# Fitting a helical minibinder to a DUF2141 protein

The starting design is a 77-residue helical minibinder that rests mainly on its second and third helices. Its target is a DUF2141 domain-containing protein from Bacteroidota. The structures and binding effects described here are all predictions, and they may be mistaken.

Target sequence: MKIIHSLFLIIFLSVNGFAQKMIATPIGQPQIVYSENGIIVSSQLTECQNLDRDEKMTYNILTLTNNNNVPATLKMRQDSYYNDKCYTCENDEYTFTFNLGASESKQGSCYGDTNPALSVFHSMKDGYYKEVLTDLKMNIVRLN

Starting binder: MSAEEIIREHREPFREVVRSVFEDNGYEPPSDEELDAILEKYADIIKHFYGIGEDIGVAAGFAMMRQFLNRKLAEAQ

This is the structural model for those sequences.
Amino acid sequence: MKIIHSLFLIIFLSVNGFAQKMIATPIGQPQIVYSENGIIVSSQLTECQNLDRDEKMTYNILTLTNNNNVPATLKMRQDSYYNDKCYTCENDEYTFTFNLGASESKQGSCYGDTNPALSVFHSMKDGYYKEVLTDLKMNIVRLN
Amino acid sequence: MSAEEIIREHREPFREVVRSVFEDNGYEPPSDEELDAILEKYADIIKHFYGIGEDIGVAAGFAMMRQFLNRKLAEAQ
């Protein structure tokens, strides 16, 4: 595989490597969904289009900010409700730990490529079905 | 249905989800045996995504499964 990877580097002299596989289009304005003890979470509803799969899905892209002047280690619980039913409430996979330096922010991305715990599926675009995220409840505890 | 029964009945669609996560991240696709080992390792949460597929829609279930696998792959890097 190394020979193939070396040839890929030569081939990528063109700017084709900057072609988007993913298009992210914000919907509306970001909203603050958690703000306590200098820890802030904002949510940006975002249409995510995967060009390789001809898919459009809507995500809540979260930005987690430590607005304190000291580092924070945080335990975040996410309880996600779709059509008013919680699908994550009894599942340990939706409790996350974050380490943030002073004034540091971390942000999610479409399909969870960056900071996957900060990307929450909202809905499918084209009305193929009507289930949508109806509530996202967060509990954040500082561990240090 | 048990998680094992769900995976057995839907093996190839679930393999394809795992395969696509590896390929999208620039890795060689795993062998079928490696794919099956990954499905077995995460069987309980795959049952969770299957239930989402039944209630919300198959595409939503697969999307949330891909997001979960991306989290696990990022943790392994």
């Amino acid at each position: 595989m190394k020979i193939i990877h070396s040839l890929f580097l030569i081939i990528f002299l063109s700017v084709n490597g900057f072609a988007q596989k993913m298009i992210a289009t914000p919907i509306g304005q970001p909203q603050i969904v958690y703000s306590e003890n200098g820890i802030i979470v904002s949510s940006q509803l975002t249409e995510c289009q995967n060009l390789d799969r001809d898919e459009k899905m809507t995500y809540n892209i979260l930005t987690l900010t430590n607005n304190n002047n000291v580092p924070a280690t945080l335990k975040m619980r996410q309880d996600s409700y779709y059509n008013d039913k919680c699908y994550t409430c009894e599942n340990d996979e939706y409790t996350f730990t974050f380490n943030l330096g002073a004034s540091e922010s971390k942000q999610g991305s479409c399909y969870g490529d960056t900071n996957p715990a900060l990307s929450v599926f909202h809905s499918m675009k084209d009305g193929y079905y009507k289930e949508v995220l109806t509530d996202l409840k967060m509990n954040i505890v500082r561990l240090n | 249905m048990s998680a094992e029964e769900i995976i057995r009945e839907h093996r190839e669609p679930f393999r394809e989800v795992v395969r696509s996560v590896f390929e999208d991240n620039g890795y060689e696709p795993p062998s079928d045996e490696e794919l099956d080992a990954i499905l077995e390792k995460y069987a309980d949460i795959i049952k969770h995504f299957y239930g989402i597929g039944e209630d919300i829609g198959v595409a939503a279930g697969f999307a949330m499964m891909r997001q979960f696998l991306n989290r696990k792959l990022a943790e392994a890097q």

Helix 2 lies against the target's loops, with binder Ile52, Asp55 and Ile56 gathered around target Tyr87. Helix 3 presents Ala60 and Ala63 to target Phe121, on a strand, and further along its Gln67 hydrogen-bonds to the target's backbone. Salt bridges join binder Asp24, Asp55, Arg66 and Lys72 to target Arg53, Lys85, Glu55 and Glu93, respectively.

Each round mutates the incumbent, the best design so far, and is judged against it.

## Helix 3 and its neighbours on helix 2

Round 1 makes Phe68→Met in helix 3, and the predicted effect is strongly negative. The phenylalanine rests against Glu93 in a target loop, whereas the methionine variant cannot be placed on the target with confidence. A flexible chain may be a poor substitute for a flat, rigid ring here. The starting design remains the incumbent.

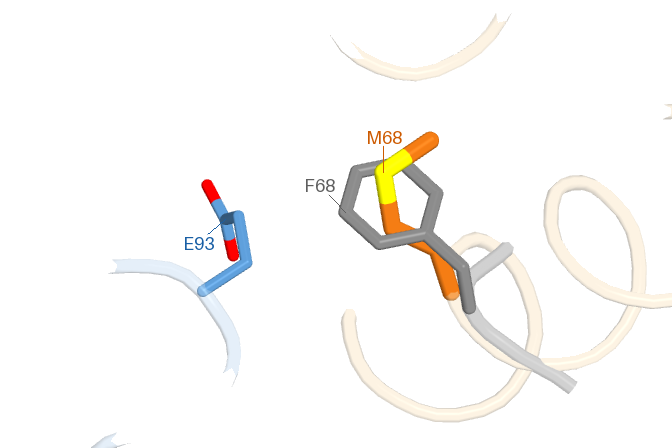
Phe68→Met near target Glu93, laid onto the earlier pose, with the old side chain gray, the new one orange and target residues blue. The close-ups each come from a single predicted structure, whose polar contacts are dashed; a bond that most other predictions lack is treated as absent in the text.

Round 2 combines Ala59→Leu and Arg71→Lys, both in helix 3, with a strongly negative predicted effect. In the incumbent, Ala59 touches target Met124 and Arg71 lies along target Phe96 and Pro116. The variant has no reliable binding pose and is dropped. Leucine adds bulk and lysine lacks arginine's flat guanidinium group, but this round cannot apportion the blame.

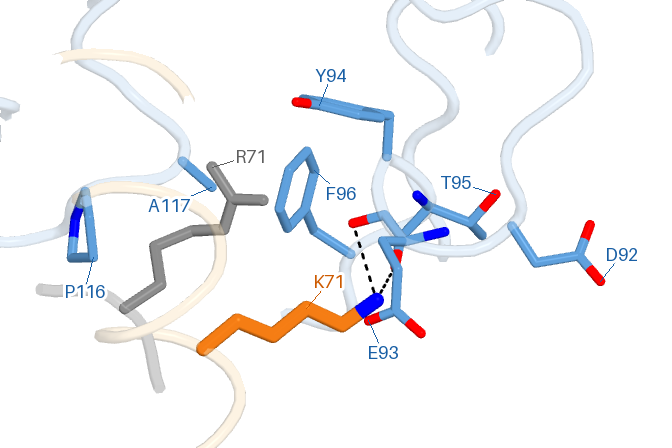
Arg71→Lys among target Glu93, Phe96, Pro116 and Ala117.

Round 3 pairs Ile45→Met with Ile56→Val in helix 2. The predicted effect is positive and large. Met45 keeps isoleucine's contact with target Glu93 and also reaches target Tyr94, while Val56, a carbon smaller than its predecessor, still meets target Tyr82, Tyr87 and Glu131. The binder shifts, perhaps settling better with longer reach at one position and less bulk at the other. Neither mutation can be credited alone, and both enter the new incumbent.

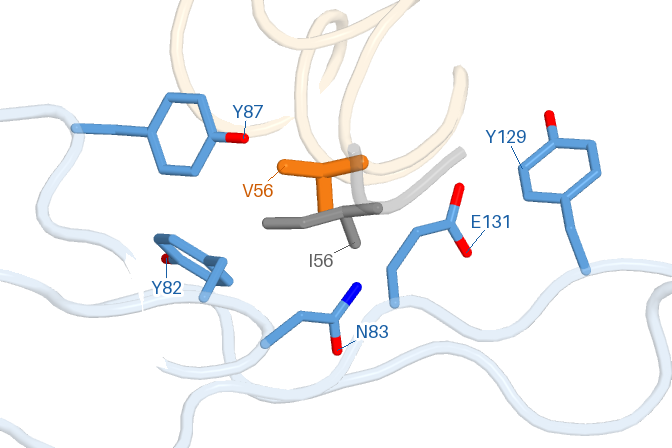
Ile56→Val beside target Tyr82, Tyr87 and Glu131.

For Lys72→His in round 4, the predicted effect is sharply negative. Lys72, late in helix 3, forms a salt bridge with target Glu93. Histidine is shorter and mostly uncharged at neutral pH, so it probably cannot maintain that pairing. No dependable pose emerges, and the lysine stays.

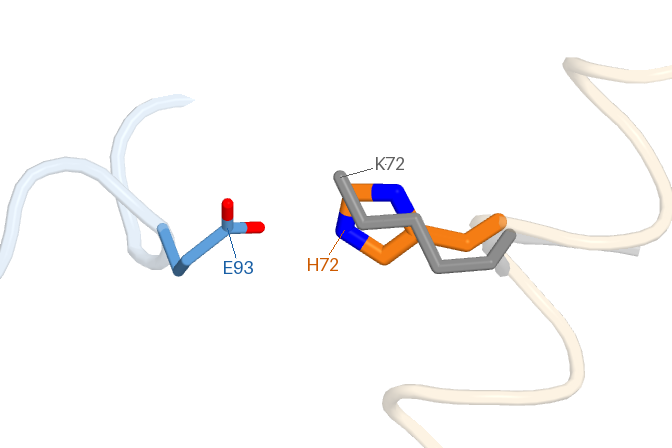
Lys72→His near target Glu93, with the variant laid onto the earlier pose.

## Helix 1 and the middle of the interface

Round 5 tries Phe14→Tyr in helix 1, and the predicted effect is essentially neutral. Although the pose moves, neither ring makes a lasting contact with the target, so the added hydroxyl has no evident partner there. The incumbent is unchanged.

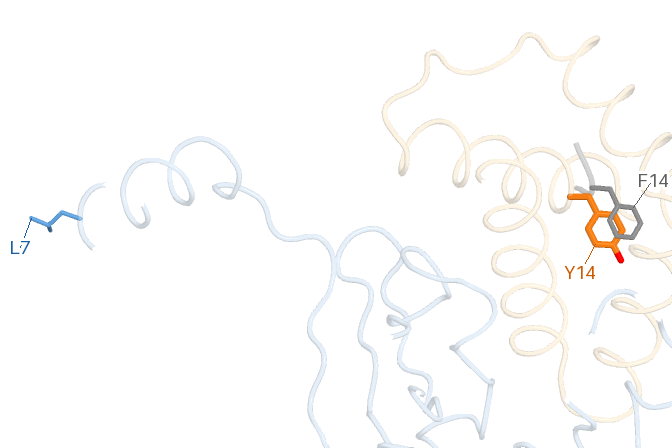
Phe14→Tyr, shown with target Leu7.

A strongly negative effect is predicted for Val56→Gln in round 6. Valine sits against target Tyr82, Tyr87 and Glu131, and with glutamine the modelled complex becomes uncertain. This largely aromatic niche seems to suit a compact hydrocarbon better than a longer side chain whose amide needs hydrogen-bond partners. Val56 is retained.

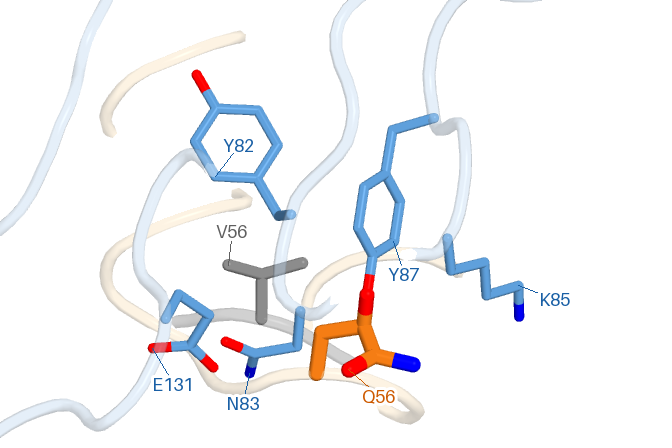
Val56→Gln among target Tyr82, Lys85, Tyr87 and Glu131.

Round 7 makes Ala60→Ser in helix 3, a small change whose predicted effect is heavily negative. Serine still touches target Phe121, as alanine does, but the binder shifts and its Gln67 gains a contact with target Tyr59. A plausible cost is burying a hydroxyl against a nonpolar ring, and serine also favors helices less than alanine. The mutation is discarded.

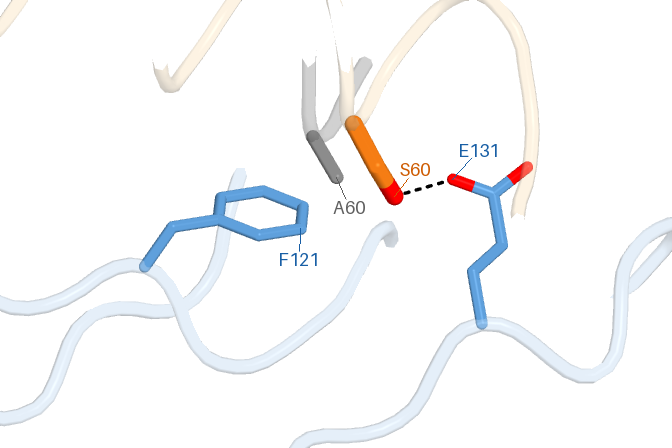
Ala60→Ser beside target Phe121 and Glu131.

With Phe62→Ile in round 8, the predicted effect is positive. Neither residue at this helix 3 position holds a steady contact with the target, so direct contacts do not explain the gain. The pose shifts, possibly because the smaller side chain alters how the binder's helices fit together. Ile62 joins Met45 and Val56 in the incumbent.

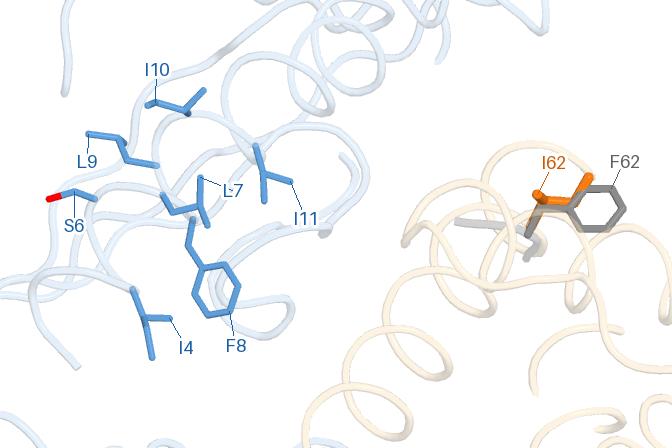
Phe62→Ile, shown with target Ile4, Leu7, Phe8 and Ile11.

Round 9 changes Glu23→Arg and Asp24→Thr in helix 1, and the predicted effect is negative. Neither acid has a persistent target partner in the current pose. In the shifted variant, Arg23 grazes target Gly17, Thr24 grazes target Asn16 and Gly17, and binder Phe14 meets target Phe8, all outside the main site. Losing negative charge near target Arg53 might matter, but the contacts leave the cause open. Both acids stay.

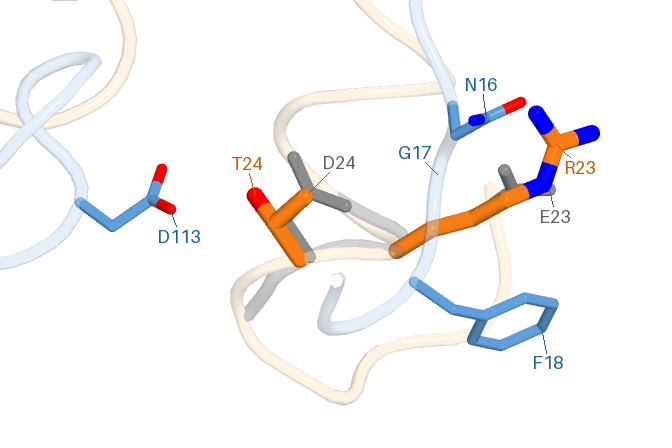
Glu23→Arg and Asp24→Thr near target Asn16, Gly17 and Asp113, with the old binder laid onto the new pose.

Round 10 tests Val56→Tyr, and its predicted effect is strongly negative. Valine's contacts with target Tyr82, Tyr87 and Glu131 give way to a complex with no trustworthy pose. Tyrosines can stack together, but there may be no room for another ring here. Taken with glutamine, this suggests a site for a compact aliphatic residue, and valine keeps its place.

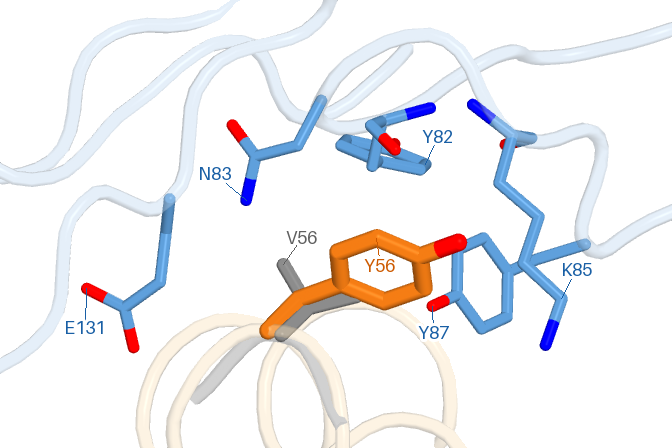
Val56→Tyr laid onto the earlier pose, among target Tyr82, Tyr87 and Glu131.

## The faces opposite the target's loops and strands

Round 11 repeats Phe68→Met on the present incumbent, again with a strongly negative predicted effect. Phe68 still leans on target Glu93, and methionine again leaves the binder without a credible placement. The gains made elsewhere do not rescue this mutation, so it is set aside.

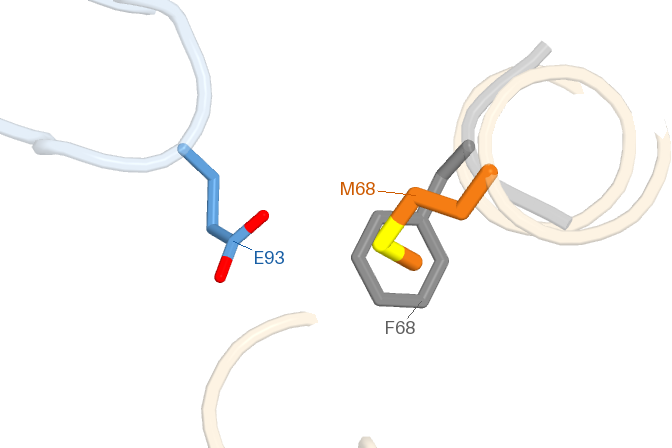
Phe68→Met beside target Glu93, with the variant laid onto the earlier pose.

In round 12, Asp55→Asn in helix 2 and Arg66→Gln in helix 3 together have a neutral predicted effect. Asn55 keeps the contact with target Tyr87 but gives up aspartate's salt bridge to target Lys85. Gln66 removes a positive charge from beside target Arg53 and finds no steady partner. A lost attraction may offset a relieved repulsion, or both may matter little. The incumbent stands.

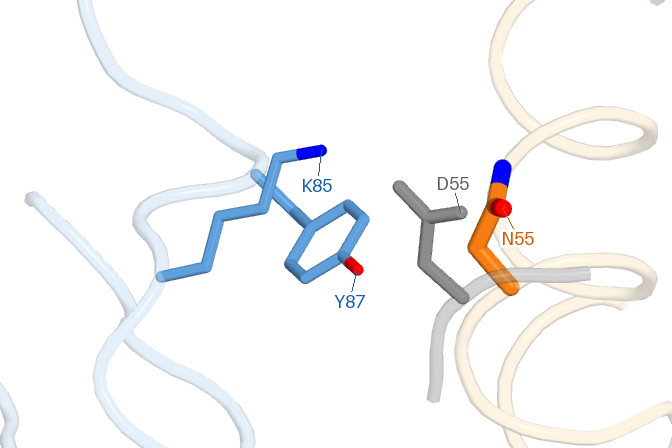
Asp55→Asn beside target Lys85 and Tyr87.

Round 13 makes Ala59→Leu by itself, and the predicted effect is strongly negative. Alanine now touches both Phe121 and Met124 of the target, while leucine keeps only Met124. A larger side chain that makes less contact suggests a space too tight for it. Leucine could therefore account for round 2, though that does not show Lys71 to be harmless. Ala59 remains.

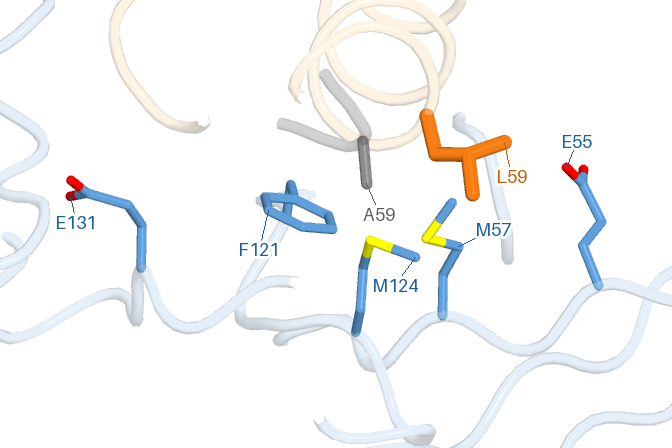
Ala59→Leu among target Met57, Phe121, Met124 and Glu131.

The predicted effect of Phe68→Trp, in round 14, is negative by a wide margin. Tryptophan preserves the packing against target Glu93 and even adds a hydrogen bond to it, but the pose shifts. Since both a flexible chain and a larger ring fare poorly, the position appears to need phenylalanine's particular size and shape. Phe68 is kept.

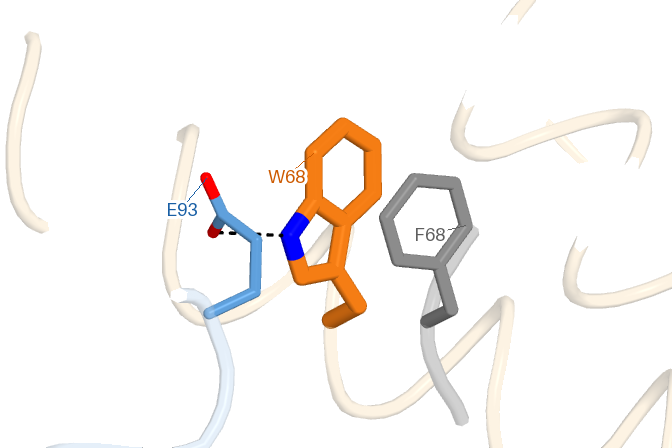
Phe68→Trp next to target Glu93.

Round 15 introduces Gln67→Asp in helix 3, with a steeply negative predicted effect. Glutamine hydrogen-bonds to the backbone of target Pro116 and Ser119 and rests against the proline. In the shifted variant, aspartate only brushes these residues and target Tyr59, Tyr111 and Gly112. It is shorter and cannot donate hydrogen bonds to backbone carbonyls, which probably explains the loss. The glutamine stays.

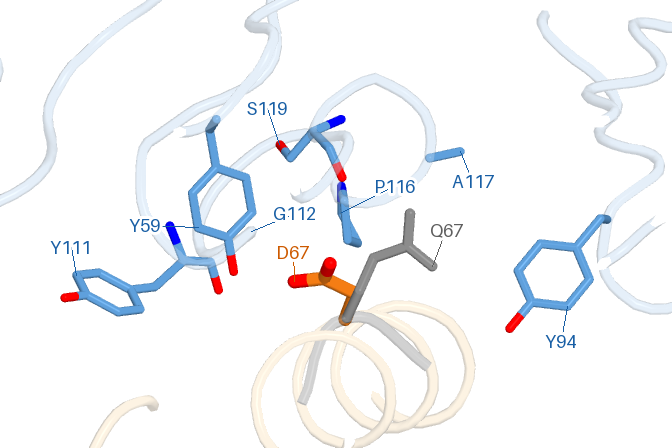
Gln67→Asp among target Tyr59, Tyr111, Pro116 and Ser119.

Round 16 makes His48→Met in helix 2, for which the predicted effect is strongly negative. In the incumbent, histidine both lies against target Tyr94 and hydrogen-bonds to it. Methionine retains only the packing. As the pose moves, binder Asp55 loses its contact with target Tyr87 and binder Met64 loses target Tyr94, suggesting that the hydrogen bond helps align the neighbouring interface. His48 is preserved.

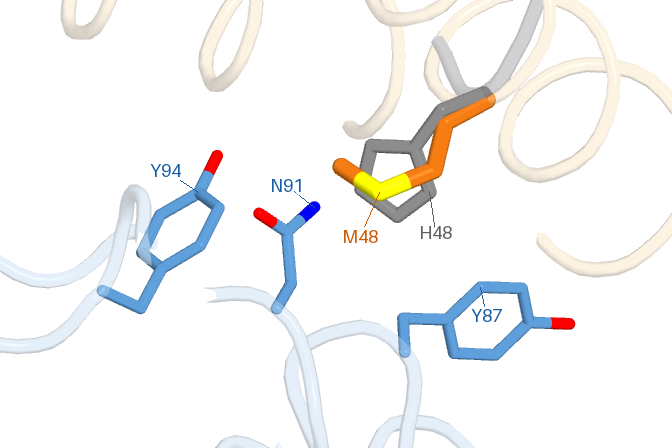
His48→Met near target Tyr87, Asn91 and Tyr94, with the old binder laid onto the new pose.

Met45→Leu follows in round 17, and here the predicted effect is large and negative. Like the original isoleucine, leucine touches target Glu93 without reaching target Tyr94. The binder shifts, and its Met64 also parts from that tyrosine. Methionine's long, unbranched chain may fit this loop more easily than a branched one, and it remains in the incumbent.

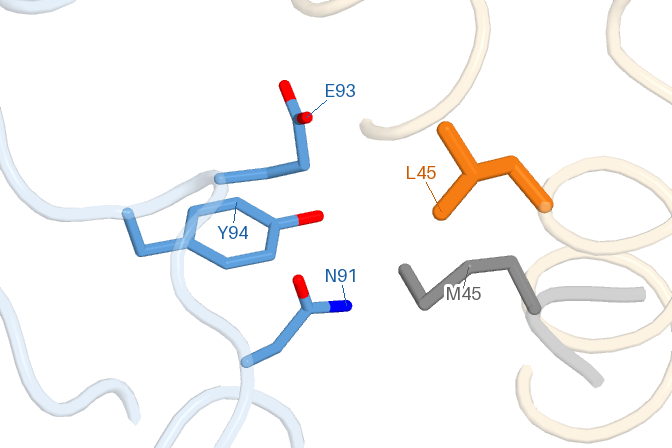
Met45→Leu beside target Asn91, Glu93 and Tyr94.

## The start of helix 3

Round 18 makes Val58→Pro, and the predicted effect is strongly positive. Valine only skims target Tyr129, whereas proline sits against it. Proline is well tolerated in a helix's first turn and pairs well with aromatic rings, so it may both steady the helix and improve the fit. Elsewhere, the backbone of binder Ala60 gains a hydrogen bond to target Glu131, binder Ala63 meets target Tyr59, and binder Ser20 meets target Arg53. Met45 loses target Tyr94, so that contact is apparently dispensable in this setting. Pro58 is carried forward.

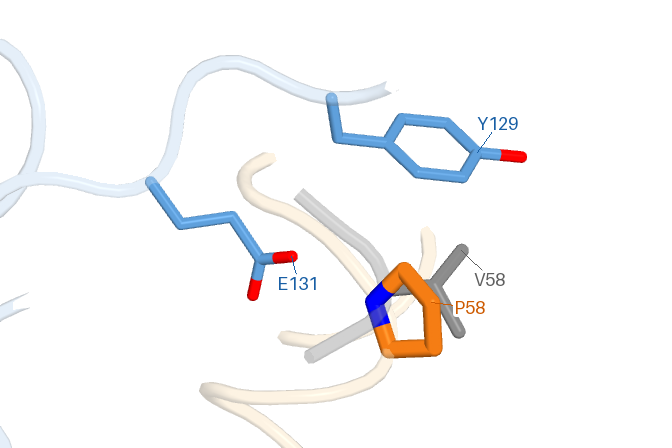
Val58→Pro beside target Tyr129 and Glu131.

Round 19 combines Pro58→Ala with Ile62→Phe, giving a strongly negative predicted effect. Ala58 makes a backbone hydrogen bond to target Glu131 but lacks proline's contact with target Tyr129, and Phe62 loses isoleucine's faint touch on target Met57. The pose shifts, and although Met45 regains target Tyr94, binder Ser20, Ala63 and Arg66 part from target Arg53, Tyr59 and Glu55, respectively. Both mutations remove earlier gains, so either could contribute, and neither is adopted.

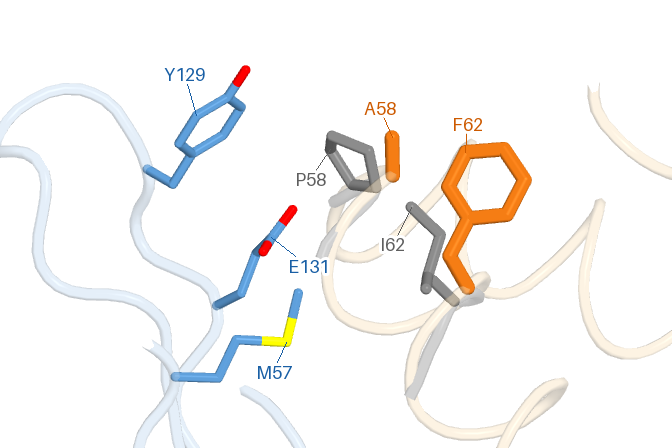
Pro58→Ala and Ile62→Phe with target Met57, Tyr129 and Glu131.

## What the target wants from a binder

The best design is the incumbent from round 18, carrying Ile45→Met, Ile56→Val, Val58→Pro and Phe62→Ile. Its interface is modelled with confidence, and the predicted effect relative to the start is strongly positive.

Final binder: MSAEEIIREHREPFREVVRSVFEDNGYEPPSDEELDAILEKYADMIKHFYGIGEDVGPAAGIAMMRQFLNRKLAEAQ

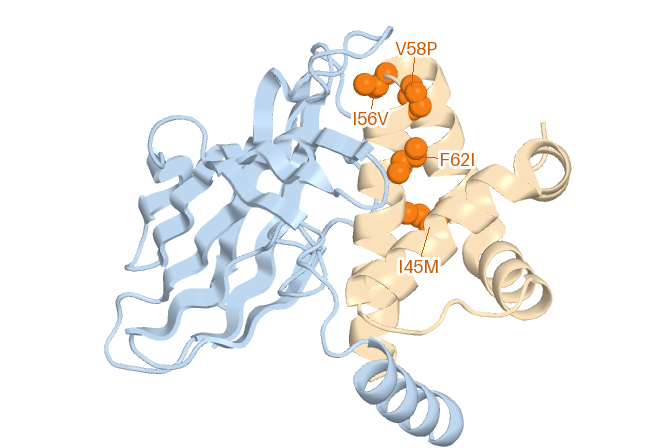
The final complex, with the target pale blue, the binder pale orange and side chains that differ from the start shown as orange spheres.

At the centre of the interface, the predictions favor small, nonpolar binder residues: valine at 56 against target Tyr82 and Tyr87, proline at 58 against target Tyr129, and alanines at 59 and 60 against target Phe121. Extra bulk or polarity is disfavored wherever it is tried in this patch. Nearby, isoleucine is preferred to phenylalanine at 62, for reasons the contacts do not reveal.

Around the target's Glu93 and Tyr94, the predictions favor a flexible methionine at binder position 45, a hydrogen-bonding histidine at 48, a phenylalanine ring at 68 and a long, positively charged side chain at 72. Position 67 appears to need glutamine's reach and amide to engage the target's backbone at Pro116 and Ser119. Binder Arg71 contacts target Glu93, Phe96 and Pro116, although it is never tested alone.

The charges at binder positions 55 and 66 can be removed together with little predicted change, while replacing the acids at 23 and 24 together is disfavored. Above all, the predictions argue against crowding the small central positions, removing the polar anchors at 48, 67 and 72, or trading a close fit for an extra hydrogen bond.